# Nanobody mutants against a Porcincola intestinalis DUF2200 protein

The starting design was a 113-residue nanobody (VHH) that lay across helices and loops of its target, a DUF2200 domain-containing protein from Porcincola intestinalis. All structures and binding effects described here were computed, and none was tested experimentally.

Target sequence: MARQSIFDMRVSKIYPLLLQKVERKGRSKEELDATIEWLTGYDMKQVDQDMTYGDFFSHAPAMNPRAELIKGKVCGVQVETIEDPIMQKIRWLDKLVDELSKGKPLDKVLR

Starting design: QVQLQESGGGLVQAGGSLRLSCAASGNIVSNSLMGWYRQAPGKEREFVAAITSSDSTVYADSVKGRFTISRDNAKNTVYLQMNSLKPEDTAVYYCASLTYDYWGQGTQVTVSS

Computed backbone of the complex, before any changes:
Amino acid sequence: MARQSIFDMRVSKIYPLLLQKVERKGRSKEELDATIEWLTGYDMKQVDQDMTYGDFFSHAPAMNPRAELIKGKVCGVQVETIEDPIMQKIRWLDKLVDELSKGKPLDKVLR
Amino acid sequence: QVQLQESGGGLVQAGGSLRLSCAASGNIVSNSLMGWYRQAPGKEREFVAAITSSDSTVYADSVKGRFTISRDNAKNTVYLQMNSLKPEDTAVYYCASLTYDYWGQGTQVTVSS
């Protein structure tokens, strides 16, 4: 059985997992959605969630230029060292979600 | 080049209200994360409120329940309604399109005791 890459997973599968992560720690859907729009320009209420996750980042309306200020480890990887541009964008969002989940104030999460 | 222009600041007594406006020179308010930040003398700029392109709102804890962010897409304008003002709210208030990193020049709000 070939391993399914995160690029091929649907937004509709991944977004609820991100939401669960932040909500378990008392953060809101509104904070997650603001964080996603900050990073990507997407309005999650209007996005086609049948997109693959790879296409989601590849076709982002407006990747924030301040995303390059996102540093540090998530999922065992220093995000600033990631060479694949799409994987780096995925890990940028993972890092911001991790920060929300750990109680970081929104003004420090949005760089 | 889009420009953001804040207005509505001024001097107000504690407990009073002000409404700030932020007009954009381009059609940007409907399609970006818009926000208000503030900076008091000698302090770092701090987040106040943001509104998503789908009208979801988030607030700093220090203003929750007292401030309301809103927008009027037809006027390409974002608002900050500030009620129950305290001297601690004294600052220069900045409007921003956070998605595109555009910032206004700021408007002074002074709350006297």

Numbering is sequential along each chain and follows no antibody scheme. In CDR1, Leu33 rested on target Glu37 and Trp38. CDR2 hydrogen-bonded to target Glu37, Asp43 and Lys45 and covered Glu30, Glu31 and Ala34. CDR3 met target Ala62, Asn64 and Arg66, while framework Phe47 leaned on target Leu106 and Asp107.

## 1. L33I

Binder Leu33 sat against Glu37 and Trp38 on a target helix. With L33I, the binder was predicted to bind more weakly than the starting design. The mutant could not be placed reliably. Branching nearer the backbone may fit this surface less well.

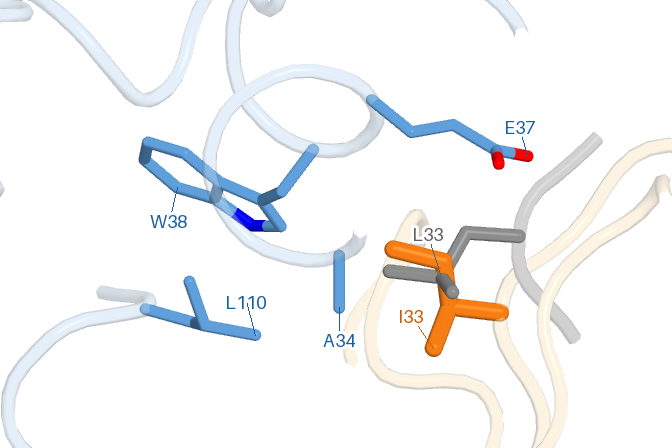
L33I near target Glu37 and Trp38, with the old side chain gray, the new one orange and target residues blue. The close-ups each come from a single predicted structure, whose polar contacts are dashed; the text counts only contacts that most of the models share.

## 2. S54L

Ser54 in CDR2 hydrogen-bonded to target Asp43 and touched Lys45. In the prediction, S54L left the binder holding the target less tightly. No dependable pose emerged, but leucine plausibly suits these charged neighbors less than a small hydroxyl does.

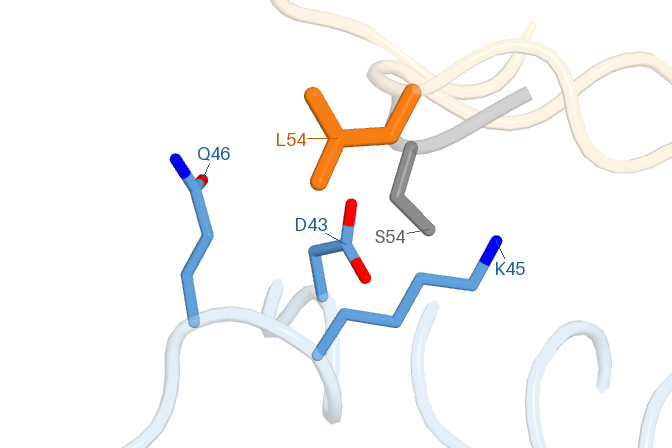
S54L beside target Asp43, Lys45 and Gln46.

## 3. S53R

Ser53 in CDR2 hydrogen-bonded to target Glu37 through both backbone and side chain. The computed outcome of S53R was a large gain in binding, and this mutant became the running best.

Arg53 kept the backbone bond, lay along target Glu37 and hydrogen-bonded to the backbone of target Gly41. Binder Phe47 also gained a backbone hydrogen bond to target Asp107. Arginine's length probably let it reach the loop while bringing positive charge to an acidic patch.

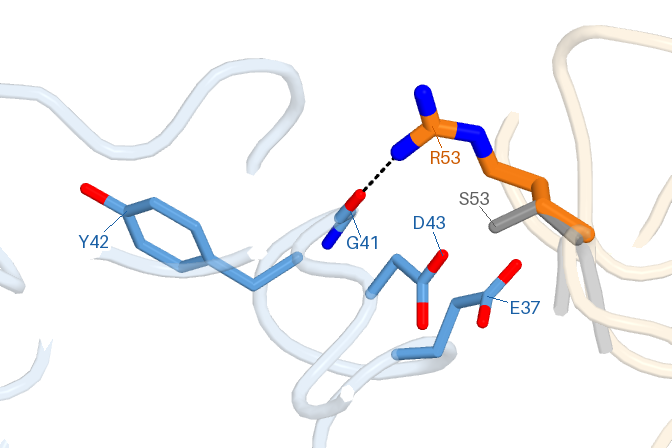
S53R with target Glu37, Gly41, Tyr42 and Asp43.

## 4. S32Q

Ser32 in CDR1 only grazed target Glu37. As a variant of the running best, S32Q was predicted to be a much weaker binder. Its placement was uncertain, so contacts do not explain the drop, though room here may be limited.

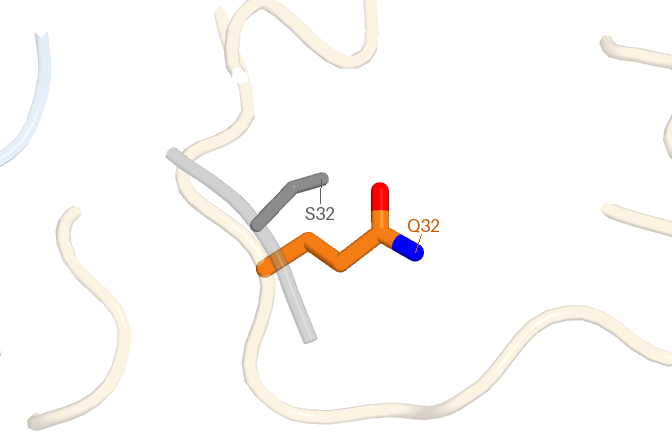
S32Q, with no target residue close enough to draw.

## 5. D101G

Asp101 in CDR3 lay against target Arg66 and formed a salt bridge with it. Bearing D101G, the binder was expected to bind far less strongly. Gly101 made no lasting target contact, and binder Phe47 lost its backbone bond. Removing the charge pair likely mattered, and glycine may also have loosened the loop.

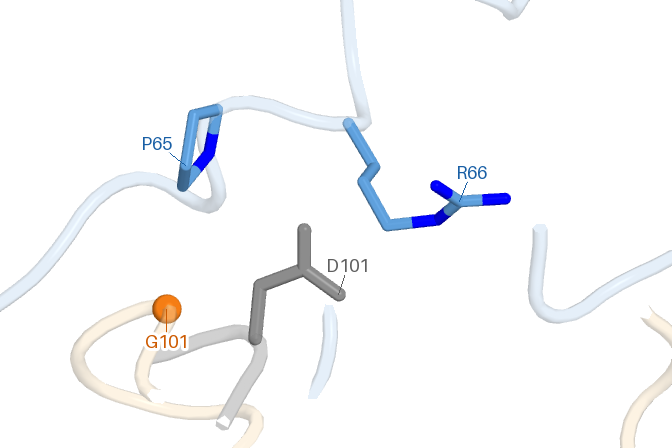
D101G beside target Pro65 and Arg66.

## 6. S56N

Ser56 in CDR2 hydrogen-bonded to target Lys45. The S56N mutant was modeled to bind much more weakly than the running best. Asn56 merely brushed target Asp33. Binder Arg53 and Tyr100 lost their packing, and Phe47 its backbone bond, suggesting that the larger side chain disturbed the wider fit.

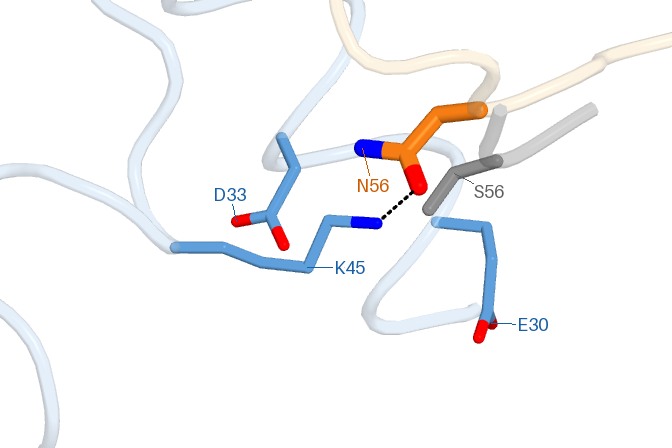
S56N among target Glu30, Asp33 and Lys45.

## 7. D55G+Y100F

Asp55 in CDR2 had no stable target contact, while Tyr100 in CDR3 rested on target Ala62. D55G+Y100F left predicted binding far weaker. Neither new residue held the target steadily, and binder Phe47 lost its backbone bond, although Arg53 gained a salt bridge to target Glu37. The tyrosine hydroxyl may help seat the ring, but the mutations were not separated.

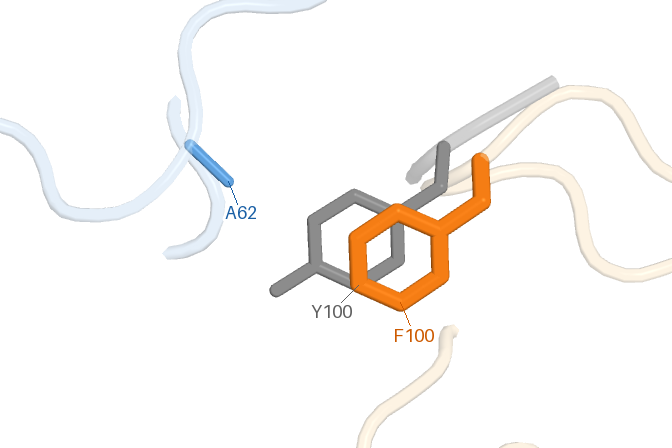
Y100F next to target Ala62.

## 8. S32D+D101A

Binder Ser32 skimmed target Glu37, and binder Asp101 paired with target Arg66. The modeled result of S32D+D101A was a large loss of binding, with no trustworthy pose. Placing an acid near Glu37, removing the acid facing Arg66, or both could account for it.

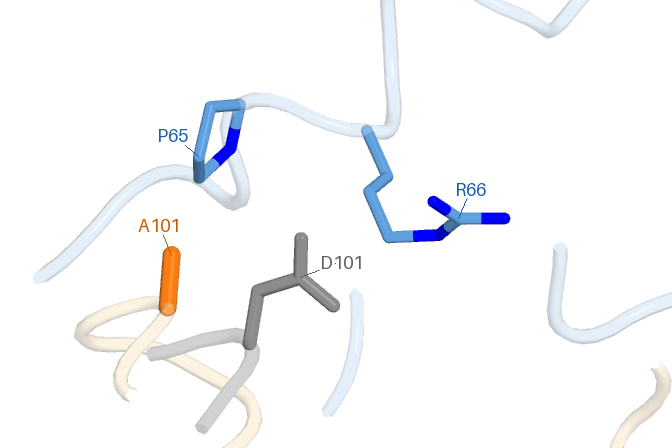
D101A beside target Pro65 and Arg66.

## 9. R53H+S54Y

Binder Arg53 linked target Glu37 and Gly41, while binder Ser54 met target Asp43 and Lys45. R53H+S54Y was computed to be a far weaker binder than the running best. Its position on the target was unresolved. Histidine lacks arginine's reach and dependable charge, and tyrosine may have crowded the target loop.

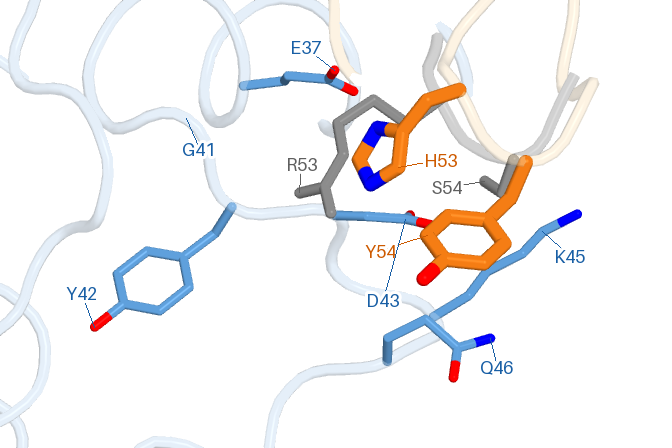
R53H+S54Y with target Glu37, Gly41, Asp43 and Lys45.

## 10. S32N+S56F

Binder Ser32 lightly touched target Glu37, and binder Ser56 bonded to target Lys45. Carrying S32N+S56F, the binder was predicted to bind much less strongly.

Asn32 remained peripheral, while Phe56 covered target Glu30, Glu31 and Ala34 in a shifted pose. Binder Val58 lost contact with both glutamates, so the new ring may have displaced it.

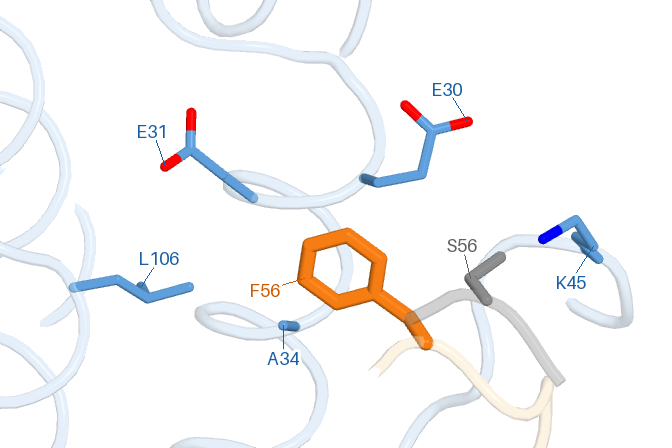
S56F with target Glu30, Glu31, Ala34 and Lys45.

## 11. V58F+L98I

Val58 in CDR2 contacted target Glu30, Glu31, Ala34 and Leu106, and Leu98 in CDR3 made a backbone hydrogen bond to target Asn64. The V58F+L98I mutant was predicted to bind more strongly than the running best and replaced it.

Both positions kept their partners, although binder Phe47 lost its backbone bond. Phenylalanine may have filled the helical patch more fully, but either mutation could have contributed.

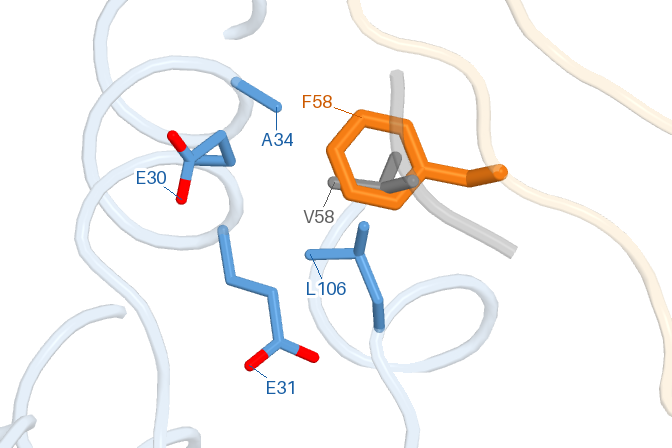
V58F against target Glu30, Glu31, Ala34 and Leu106.

## 12. S56V+D101E

Binder Ser56 now rested on target Glu30, and binder Asp101 still paired with target Arg66. In the model, S56V+D101E left the binder attached far less tightly. Both contacts survived, but binder Ile98 lost its bond to target Asn64. The longer acid or the branched valine may have nudged the loops, so keeping the salt bridge was not sufficient.

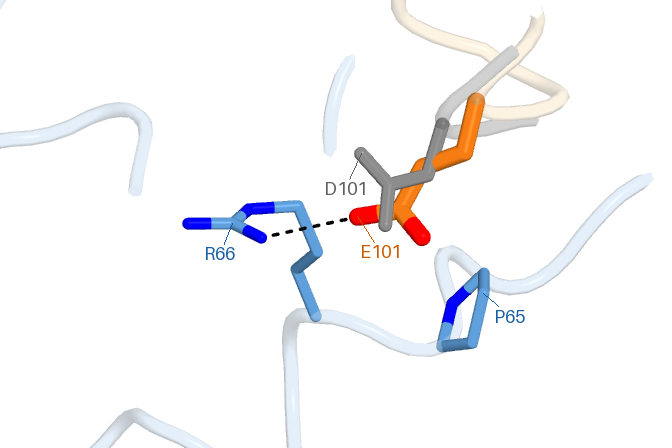
D101E beside target Pro65 and Arg66.

## 13. F58H+Y100F

Binder Phe58 covered the patch around target Ala34, and binder Tyr100 touched target Ala62. The predicted outcome of F58H+Y100F was a loss of binding.

His58 kept the same partners, but Phe100 made no steady contact. Binder Arg53 and Asp101 lost packing and Ile98 its hydrogen bond, which new framework contacts with target Leu110 and Arg111 apparently did not offset.

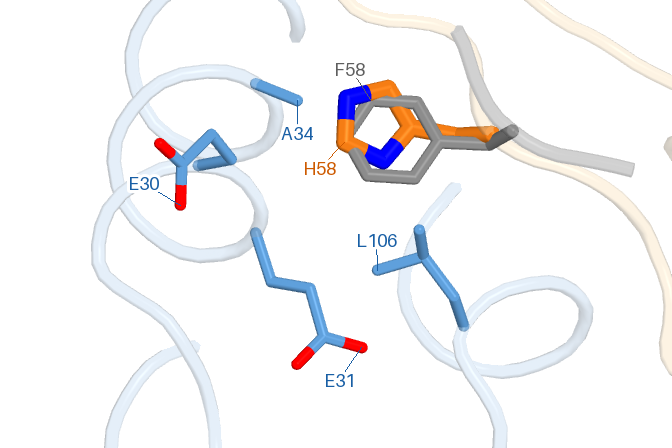
F58H against target Glu30, Glu31, Ala34 and Leu106.

## 14. S30K+D55G

Neither Ser30 in CDR1 nor Asp55 in CDR2 consistently touched the target. S30K+D55G was a stronger predicted binder and became the running best.

The new residues also lacked steady contacts, leaving the gain unexplained by direct interactions. A more positive binder may suit this acidic surface. Because Gly55 was tolerated here, Y100F seems the likelier cause of the loss in mutant 7.

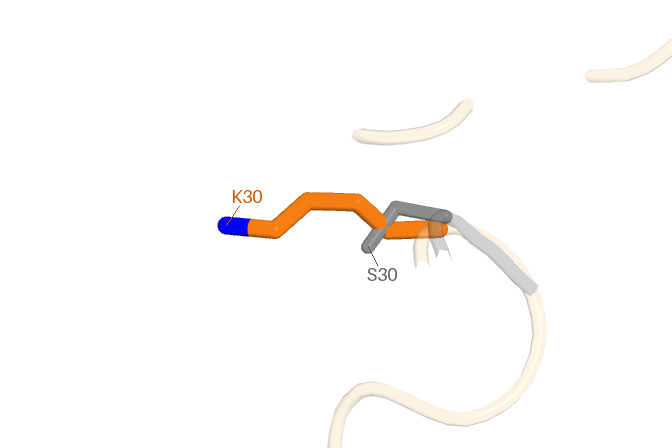
S30K, with no target residue near enough to show.

## 15. F58L+I98T

Binder Phe58 lay on the helical patch, and binder Ile98 bonded through its backbone to target Asn64. With F58L+I98T, the binder was expected to bind far less strongly. No reliable arrangement was found. Losing the ring or placing a smaller polar residue in CDR3 could have been responsible.

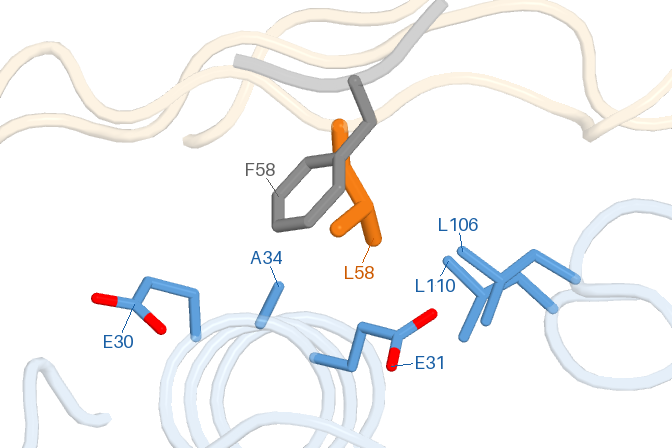
F58L near target Glu30, Glu31, Ala34, Leu106 and Leu110.

## 16. F58V+I98L

F58V+I98L restored the starting residues at the binder positions facing target Ala34 and Asn64. This mutant was computed to bind much more weakly than the running best.

Both positions kept their partners and some contacts appeared elsewhere, but binder Leu33 lost a backbone hydrogen bond to target Glu37. Together with mutant 11, this suggests that the Phe58 and Ile98 pair seated the binder better.

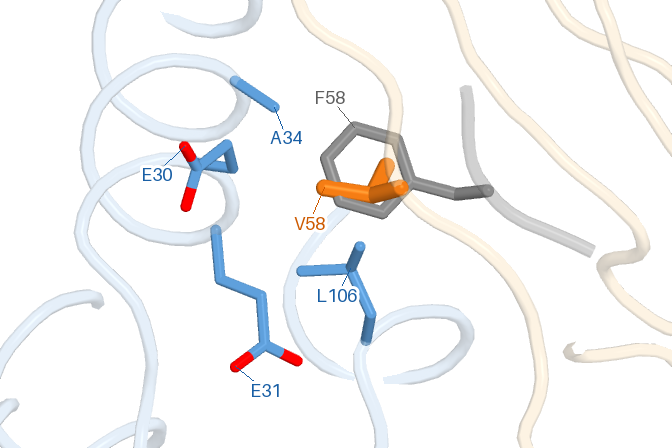
F58V against target Glu30, Glu31, Ala34 and Leu106.

## Final design and target preferences

The overall best was mutant 14, carrying S30K+S53R+D55G+V58F+L98I. It was predicted to bind far more strongly than the start, with a confidently modeled interface.

Final design: QVQLQESGGGLVQAGGSLRLSCAASGNIVKNSLMGWYRQAPGKEREFVAAITRSGSTFYADSVKGRFTISRDNAKNTVYLQMNSLKPEDTAVYYCASITYDYWGQGTQVTVSS

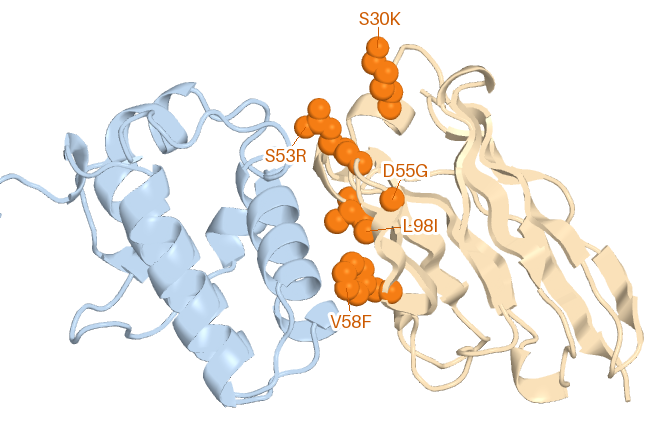
The final complex, with the target pale blue, the binder pale orange and side chains changed from the start as orange spheres.

The predictions favor a long, positive side chain at binder position 53, where arginine spans target Glu37 and Gly41. They favor Phe58 over the patch around target Ala34 and Leu106, together with Ile98 at target Asn64. Binder Leu33 on target Trp38, Tyr100 on target Ala62 and the short acid Asp101 at target Arg66 are best retained. Outside the contact surface, binder Lys30 and Gly55 are favored as a pair.

The models argue against enlarging binder serines 32, 54 and 56, swapping Leu33 for isoleucine, or removing the charge of Asp101. They also disfavor binder Phe100 and Glu101, though each was tried only alongside another mutation.